User: My target is an alpha/beta fold hydrolase from the Terrabacteria group: MPQHLLDRPEVLAVLFHPRRESSSRAMAGVELISVPVEPGVSVGGRLYRARRESPIILYFHGNGEIAADYDDLAPLYTEMGITLLVMDYRGYGTSDGTPTATNLIADAMASYNALGRICDSNDLAPARRYLMGRSLGSAAALEVASRVPDGIAGLIIVSGFANTFQLLARLGLRISGASEERDGAGNLAKINRIAARTLIIHGEEDFLIPISEAEELYKHSGATENRLVRIPNAGHNDLMVVGMRQYFGAIRDFVRA

My starting design is a 92-residue minibinder: MKKLTKEQVEEIREEVKKIIKAIAANNGGDDDPDDEKLVKMIEELLKEAKKGGKNPTEWFKKVRRKNGNNEQVIVFVFFVVMKIKRFLEKDD

Here is the predicted structure of the unmutated complex.
């Protein structure tokens, strides 16, 4: 099979900024998760539990983050009654290997498929499962959601993108002759096939991924119920601080609805 | 341990000012008495980052212990610490 265009070394270099975990110790109330994805290769994550029957969010972070970064934010989810599972891409945190666009997609599915075992092993029985993806992680969340239409109660997209090659261009890489349908992440086609409830959150001043891309995701969504939350005065990386009440309030209301 | 340059410290200060203004704009434009406390807290984080003695996770814990666990403090410190981490990793 030909190499996927998004797996070319120059593309991977702008899509992924892997960072190994610098802390070797998990805090009380945080469980370290491992999901096998190939023989001898596992991806890691962190599970932040609320209550046994609390809904769970499977969360795919941005390309500059690791699961351990969320240790300090996790109480904002768990105090709202939301169990949070943050998974690391290959080469990030405690995950083995190195990231590619192809394994980002495949490993997201493996993580979803492991939810039952992860919950059983940690004495959790969530009534509802949600997928959440931030920035790069929106591609992972959209892939899983498009493939498991009856397996989730909802999808949350934060700072998501609709056009892969416009994102790459804003990151400094122009690729001639590429098309989104053939060569891109295909996020618009995927969100069109997703009937699950969908929440889209985006900063109005996001200059890496303009809010017009969130508007395209919203317009093309196949969801029975969808909502676009525009955070005024917020950019790509500061939206949860600039719009803290809107951001966490929208997530709370969405999960409780 | 790596440490922030003077230019990186100033860049973070300017971004903090912009964020405080953005929060105020979203809340009706009034200054919040806690803004001064947030600025002082961020200056303490920047001092630690410029010294380069401890890793950013330990700076976060220290600031939280001093200032409590209110949501605004947590999220603001998270943002600044992530900004510092990105700068420190570029110095390789």
């Amino acid at each position: 099979m030909p190499q996927h265009l998004l797996d070319r070394p120059e593309v991977l270099a702008v899509l992924f900024h892997p960072r190994r975990e610098s802390s070797s110790r998990a805090m009380a109330g945080v469980e370290l998760i491992s999901v096998p994805v190939e023989p001898g290769v596992s991806v890691g994550g962190r599970l932040y539990r609320a209550r046994r029957e609390s809904p769970i969010i499977l969360y795919f972070h941005g390309n500059g983050e690791i699961a351990a970064d969320y240790d300090d934010l996790a109480p904002l989810y768990t105090e709202m009654g939301i169990t949070l599972l943050v998974m690391d891409y290959r080469g990030y945190g405690t995950s083995d290997g190195t990231p590619t666009a192809t394994n980002l997609i495949a490993d997201a599915m493996a993580s979803y498929n492991a939810l039952g075992r992860i919950c059983d092993s940690n004495d959790l029985a969530p009534a509802r499962r949600y997928l959440m993806g931030r920035s790069l992680g929106s591609a992972a969340a959209l892939e899983v959601a498009s493939r498991v239409p009856d397996g989730i109660a909802g999808l949350i997209i934060v700072s998501g993108f609709a056009n892969t090659f416009q994102l790459l261009a804003r990151l400094g890489l122009r690729i001639s002759g590429a098309s989104e349908e053939r060569d891109g992440a295909g996020n618009l086609a995927k969100i069109n096939r997703i009937a699950a409830r969908t929440l889209i959150i985006h900063g109005e001043e996001d200059f890496l991924i303009p809010i017009s891309e969130a508007e395209e995701l919203y317009k093309h969504s196949g969801a029975t119920e969808n909502r676009l939350v525009r955070i005024p005065n917020a950019g790509h990386n500061d939206l949860m601080v600039v719009g803290m009440r809107q951001y966490f309030g929208a997530i709370r209301d969405f999960v409780r609805a | 341990m790596k440490k922030l340059t003077k230019e990186q410290v100033e860049e973070i200060r300017e971004e903090v000012k912009k964020i405080i203004k953005a929060i105020a704009a979203n809340n009706g434009g009034d200054d919040d008495p806690d803004d001064e406390k947030l600025v002082k807290m961020i200056e303490e984080l920047l001092k630690e980052a410029k010294k380069g003695g401890k890793n950013p996770t330990e700076w976060f814990k220290k600031v939280r212990r001093k200032n409590g666990n209110n949501e605004q403090v947590i999220v603001f410190v998270f943002f600044v610490v992530m900004k510092i981490k990105r700068f420190l990793e570029k110095d390789d």

How does it sit?

Advisor: Binder helix 4 lays I74, V75, F76, F78 and F79 across a hydrophobic patch formed by target L73, L76, M240, V241 and M244. Further along, binder M82 meets the target's acidic E65 and D69. Helix 1 rests against target V242, with binder N26 hydrogen-bonding to target P232 and N233. All structures and binding effects here are computed, not measured.

User: I need a binder at least as good as the start. Does F78W+F79V clear that bar?

Advisor: Yes, it is predicted to surpass it. W78 keeps phenylalanine's contacts, reaches target Y70 and hydrogen-bonds to the target's D69 backbone, which phenylalanine's ring cannot do. The smaller V79 gives up target N237. Tryptophan plausibly drives the gain, though neither replacement is tested alone. This mutant becomes the working design.

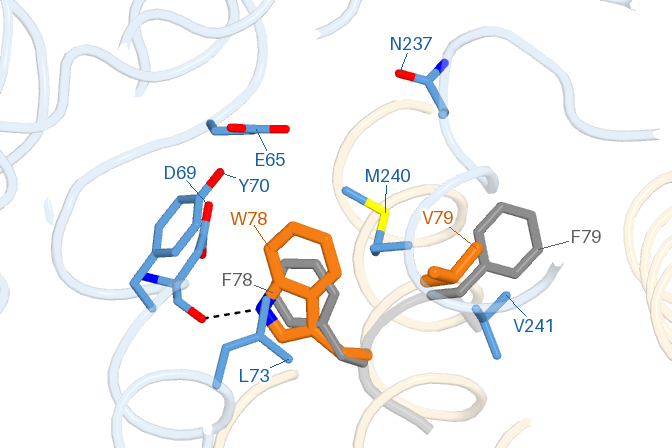
F78W+F79V, with old side chains gray, new ones orange and target residues, including D69, Y70 and V241, blue. In every panel, a dashed line is a polar contact in that particular model; the discussion ignores those that don't recur across predictions.

User: If the working design carried A22R+Q72Y, would binding get stronger?

Advisor: No, predicted binding stays about the same. R22 adds a salt bridge to target D238 and a hydrogen bond to the N233 backbone, while Y72 bonds to target R245. Binder N26 loses its bond to target N233, perhaps offsetting these gains.

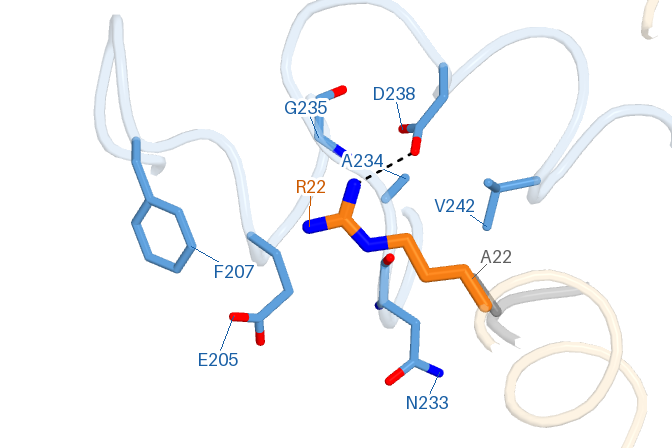
A22R beside target N233, D238 and V242.

User: Is K6P+N26Q+Q72F something I'd regret ordering, binding-wise?

Advisor: Not really; modelled binding is essentially unchanged. Of asparagine's hydrogen bonds, Q26 keeps only the one to the target's P232 backbone. F72 adds contact with target V241, and binder position 6 stays off the interface.

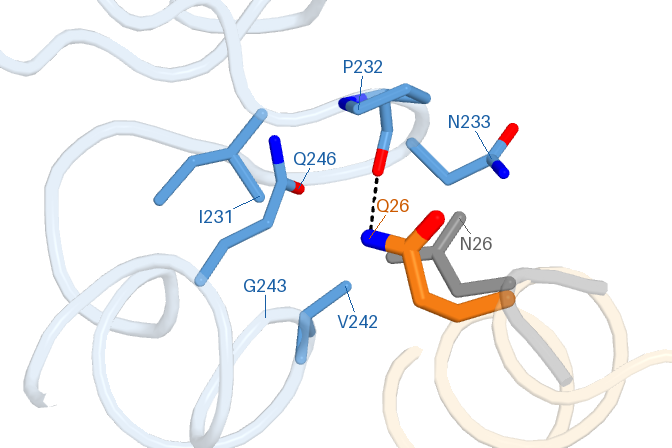
N26Q near target P232, N233 and V242.

User: How would A22E+K61L+V79A change the interaction?

Advisor: It is predicted to weaken it greatly. The mutant has no reliable placement, so explanations are tentative. E22 may be repelled by target D238, and A79 would trim a side chain lying against target D238 and V241. Binder K61 has no stable contact to lose.

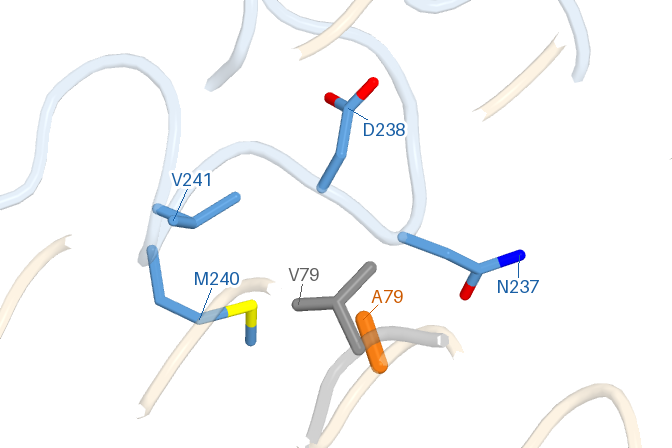
V79A, overlaid on the working design's pose, near target D238 and V241.

User: Is I19K+K85R a gain-of-affinity pair?

Advisor: No, predicted affinity is about the same. K19 adds a salt bridge to the existing contact with target D238, while R85 loses lysine's bridge to target D69. The two may cancel.

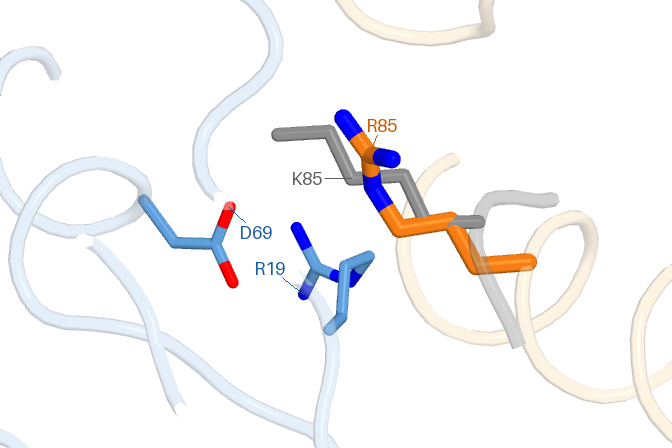
K85R with target R19 and D69.

User: I need something at least as good as the working design. Does A22P+F60L qualify?

Advisor: Yes, it is predicted to match it. P22 keeps target N233 but leaves V242, which binder I19 and I23 now touch. On helix 3, L60 meets target D72 as phenylalanine does. A tie leaves the working design unchanged.

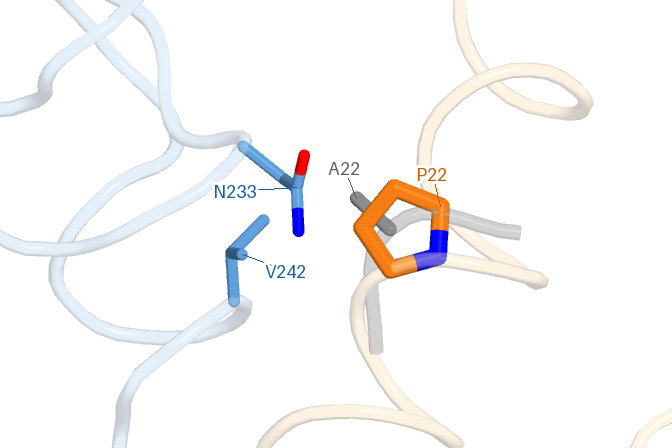
A22P beside target N233 and V242.

User: Would binding get stronger with A22E+M82E?

Advisor: No, it is expected to weaken sharply, and no dependable pose emerges. Binder M82 lies against target E65 and D69, so glutamate there probably meets repulsion. Both mutants containing A22E fare badly, however, so the blame cannot be assigned.

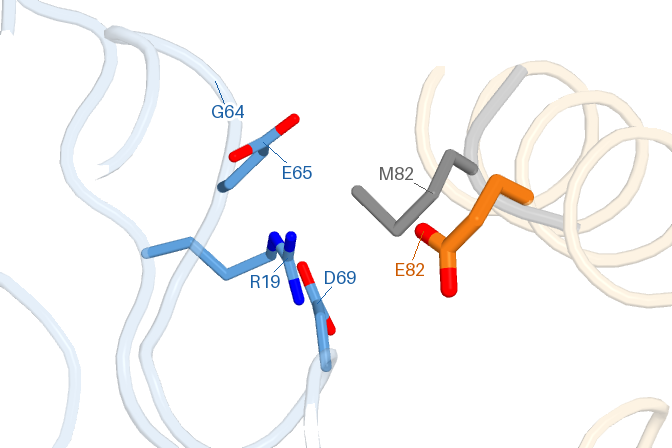
M82E near target E65 and D69.

User: Would I regret ordering F76L+E89N?

Advisor: Not really; computed binding holds steady. L76 only grazes target V241, where phenylalanine sits more closely. N89 stays against target R19 and adds a hydrogen bond to the P18 backbone.

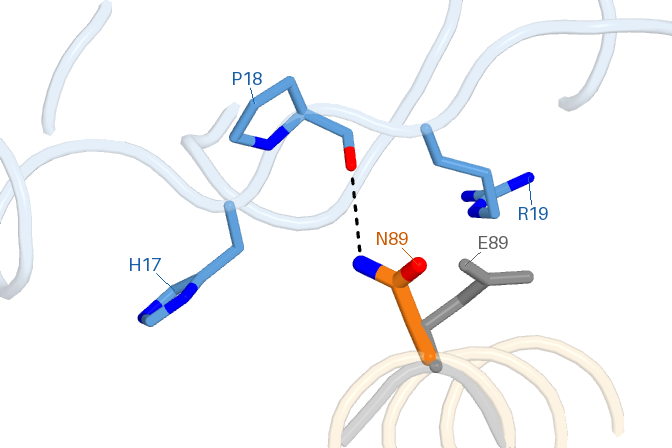
E89N with target H17, P18 and R19.

User: What would E15R+K54F+E71I do to the interaction?

Advisor: It likely wouldn't change it, according to the prediction. E15R and E71I remove acids near target D238 and E79, and I71 still touches target L76 and M244. Binder V75 loses hydrophobic contacts, possibly cancelling that relief. The binder's loop position 54 stays clear of the target.

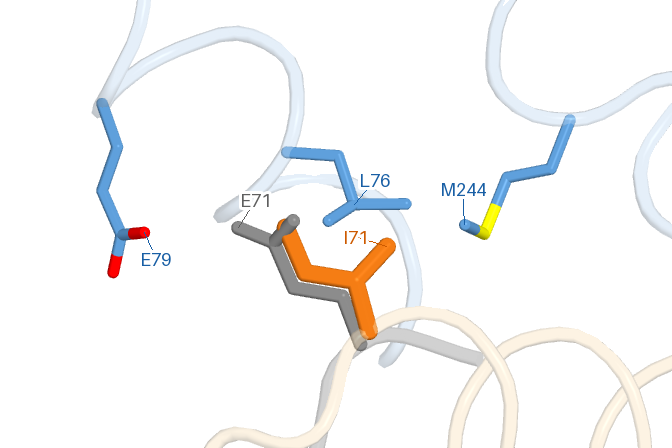
E71I among target L76, E79 and M244.

User: Does F60N+W78M+M82K gain affinity?

Advisor: No, predicted affinity drops steeply. M78 keeps only target L73, losing D69, Y70 and M240, and N60 pulls back from target D72. K82 gains a salt bridge to target E65, though near the positive R134. The lost packing is a likely cause.

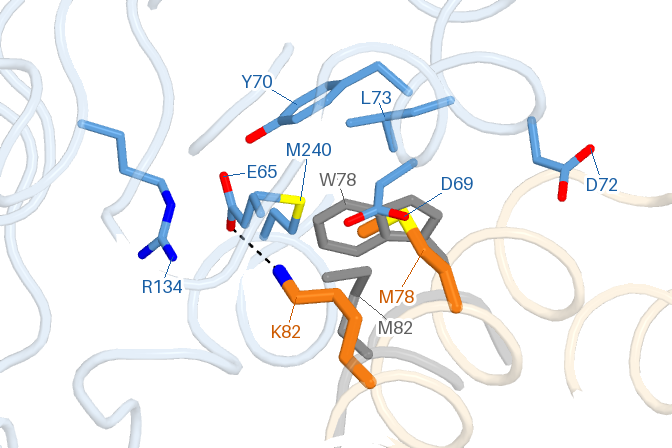
W78M+M82K with target E65, D69, Y70, L73 and R134.

User: Is A22R+F60I+R64V at least as good as the working design?

Advisor: Yes, it is modelled as about equal. R22 again bridges to target D238 with no net benefit. I60 maintains contact with target D72, and V64 gives up only a marginal touch there.

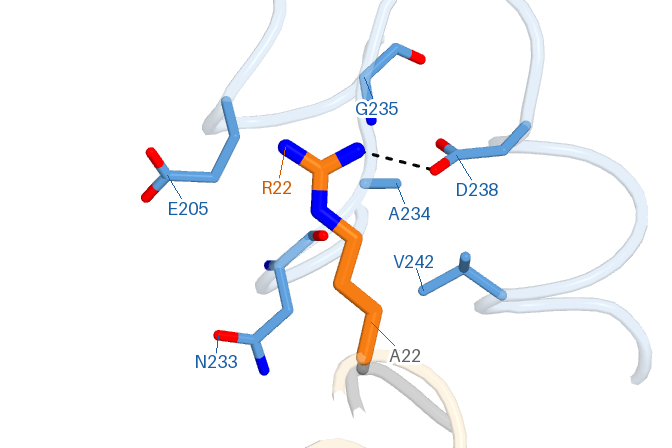
A22R near target N233, D238 and V242.

User: If the binder carried N26A+F60Y+M82L, would it bind more strongly?

Advisor: No, predicted binding weakens instead. A26 cannot make asparagine's hydrogen bonds to target P232, N233 and V242. L82 loses target E65, while Y60 keeps target D72. Either loss could contribute.

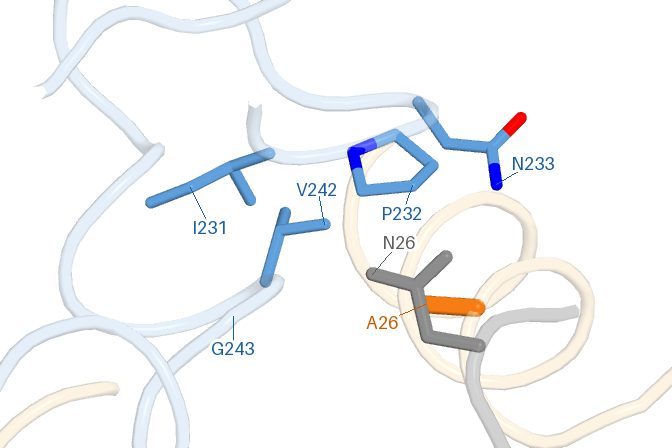
N26A beside target P232, N233 and V242.

User: Is I23A+K54R+K85L an order I'd regret?

Advisor: Not really; expected binding is much the same. A23 draws back from target V241, L85 loses the salt bridge to target D69, and R54 makes no lasting contact. That bridge looks dispensable, although a new one between binder E89 and target R19 may compensate.

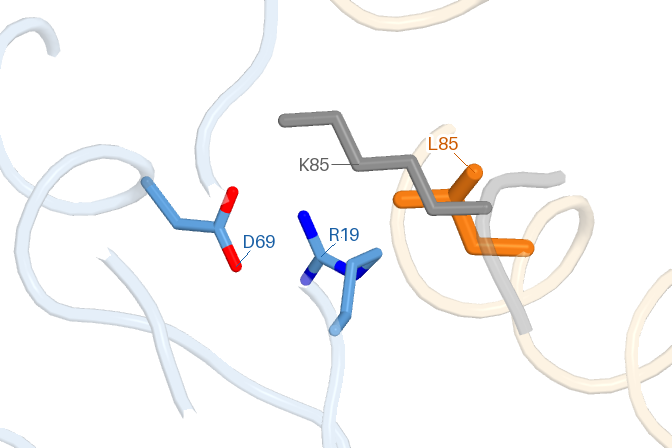
K85L with target R19 and D69.

User: How would K61E+E71V+W78F affect the interaction?

Advisor: It would weaken it, the prediction says. Returning to F78 loses target Y70 and the hydrogen bond to the D69 backbone. E61 brings a negative charge near target D72, while V71 keeps target L76 and M244. This fits a preference for tryptophan, though repulsion may also matter.

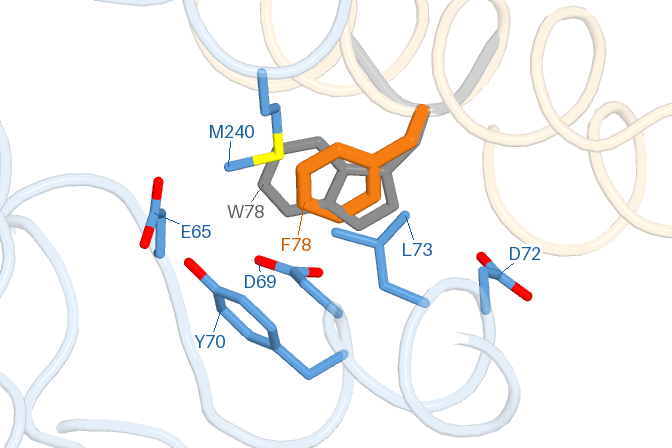
W78F among target D69, Y70, L73 and M240.

User: Is I23V+Q72Y+M82R a gain-of-affinity combination?

Advisor: Yes, predicted affinity improves. Where methionine simply rests against the acidic patch, R82 forms a salt bridge with target E65 and a hydrogen bond to the N237 backbone, despite the target's nearby R134. V23 shifts from target V241 to V242, and Y72 from target M244 to V241. Arginine is a plausible source of the gain, but is not tested alone. All three replacements enter the working design.

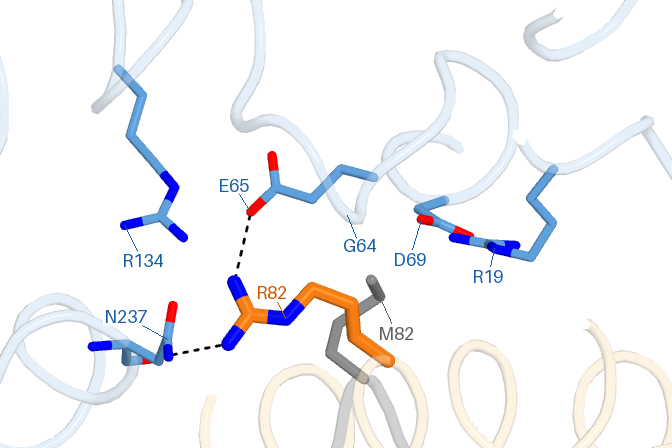
M82R with target E65, D69, R134 and N237.

User: Does N26Q+D30E+V81R clear the bar set by that design?

Advisor: No, it is predicted to fall short. Q26 loses asparagine's hydrogen bonds, this time including the one to target P232. R81 newly bridges to target D72 and bonds to the D69 backbone, apparently without making up the difference. The binder's loop position 30 remains out of steady contact.

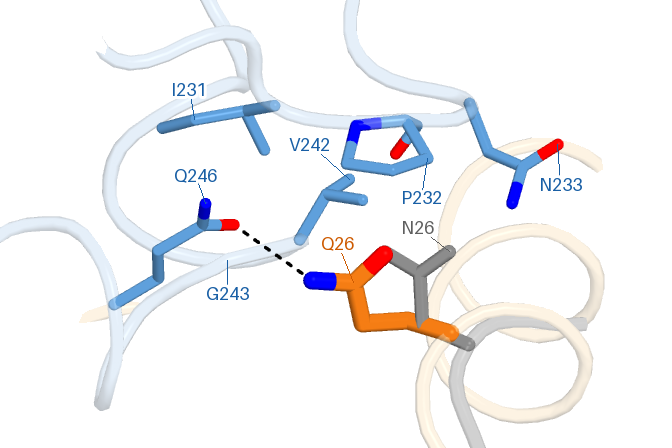
N26Q near target P232, N233, V242 and Q246.

User: Which design comes out best?

Advisor: The predictions favor the start plus I23V+Q72Y+F78W+F79V+M82R, which has a confidently modelled interface: MKKLTKEQVEEIREEVKKIIKAVAANNGGDDDPDDEKLVKMIEELLKEAKKGGKNPTEWFKKVRRKNGNNEYVIVFVWVVVRKIKRFLEKDD

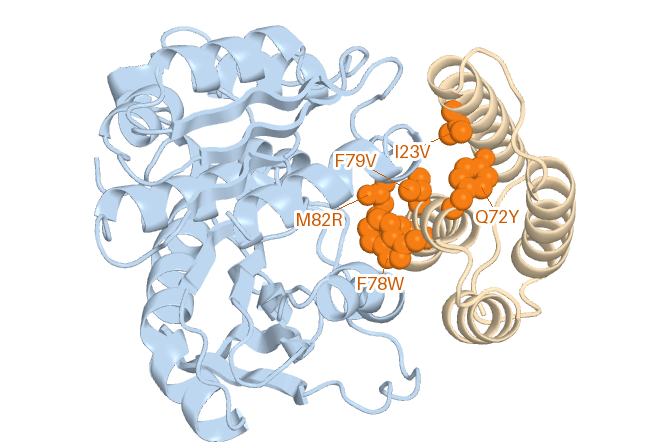
The final complex, with the target pale blue, the binder pale orange and side chains that differ from the start as orange spheres.

User: What does this target want from a binder?

Advisor: The predictions favor a hydrophobic face on helix 4, with binder V75 and V79 against the patch around target V241. Tryptophan suits binder position 78, combining broad packing with a backbone hydrogen bond. Arginine suits position 82, reaching target E65 and N237, although lysine there does not rescue a mutant lacking W78 and F60. On helix 1, they favor asparagine at 26, bonded to the target's P232 backbone.

They disfavor mutants that shrink binder W78, lose that bond from position 26, or put glutamate at 22 or 82, near the target's acids. Extra salt bridges to target D238 bring no net gain. Because the replacements come in groups, each preference remains an inference.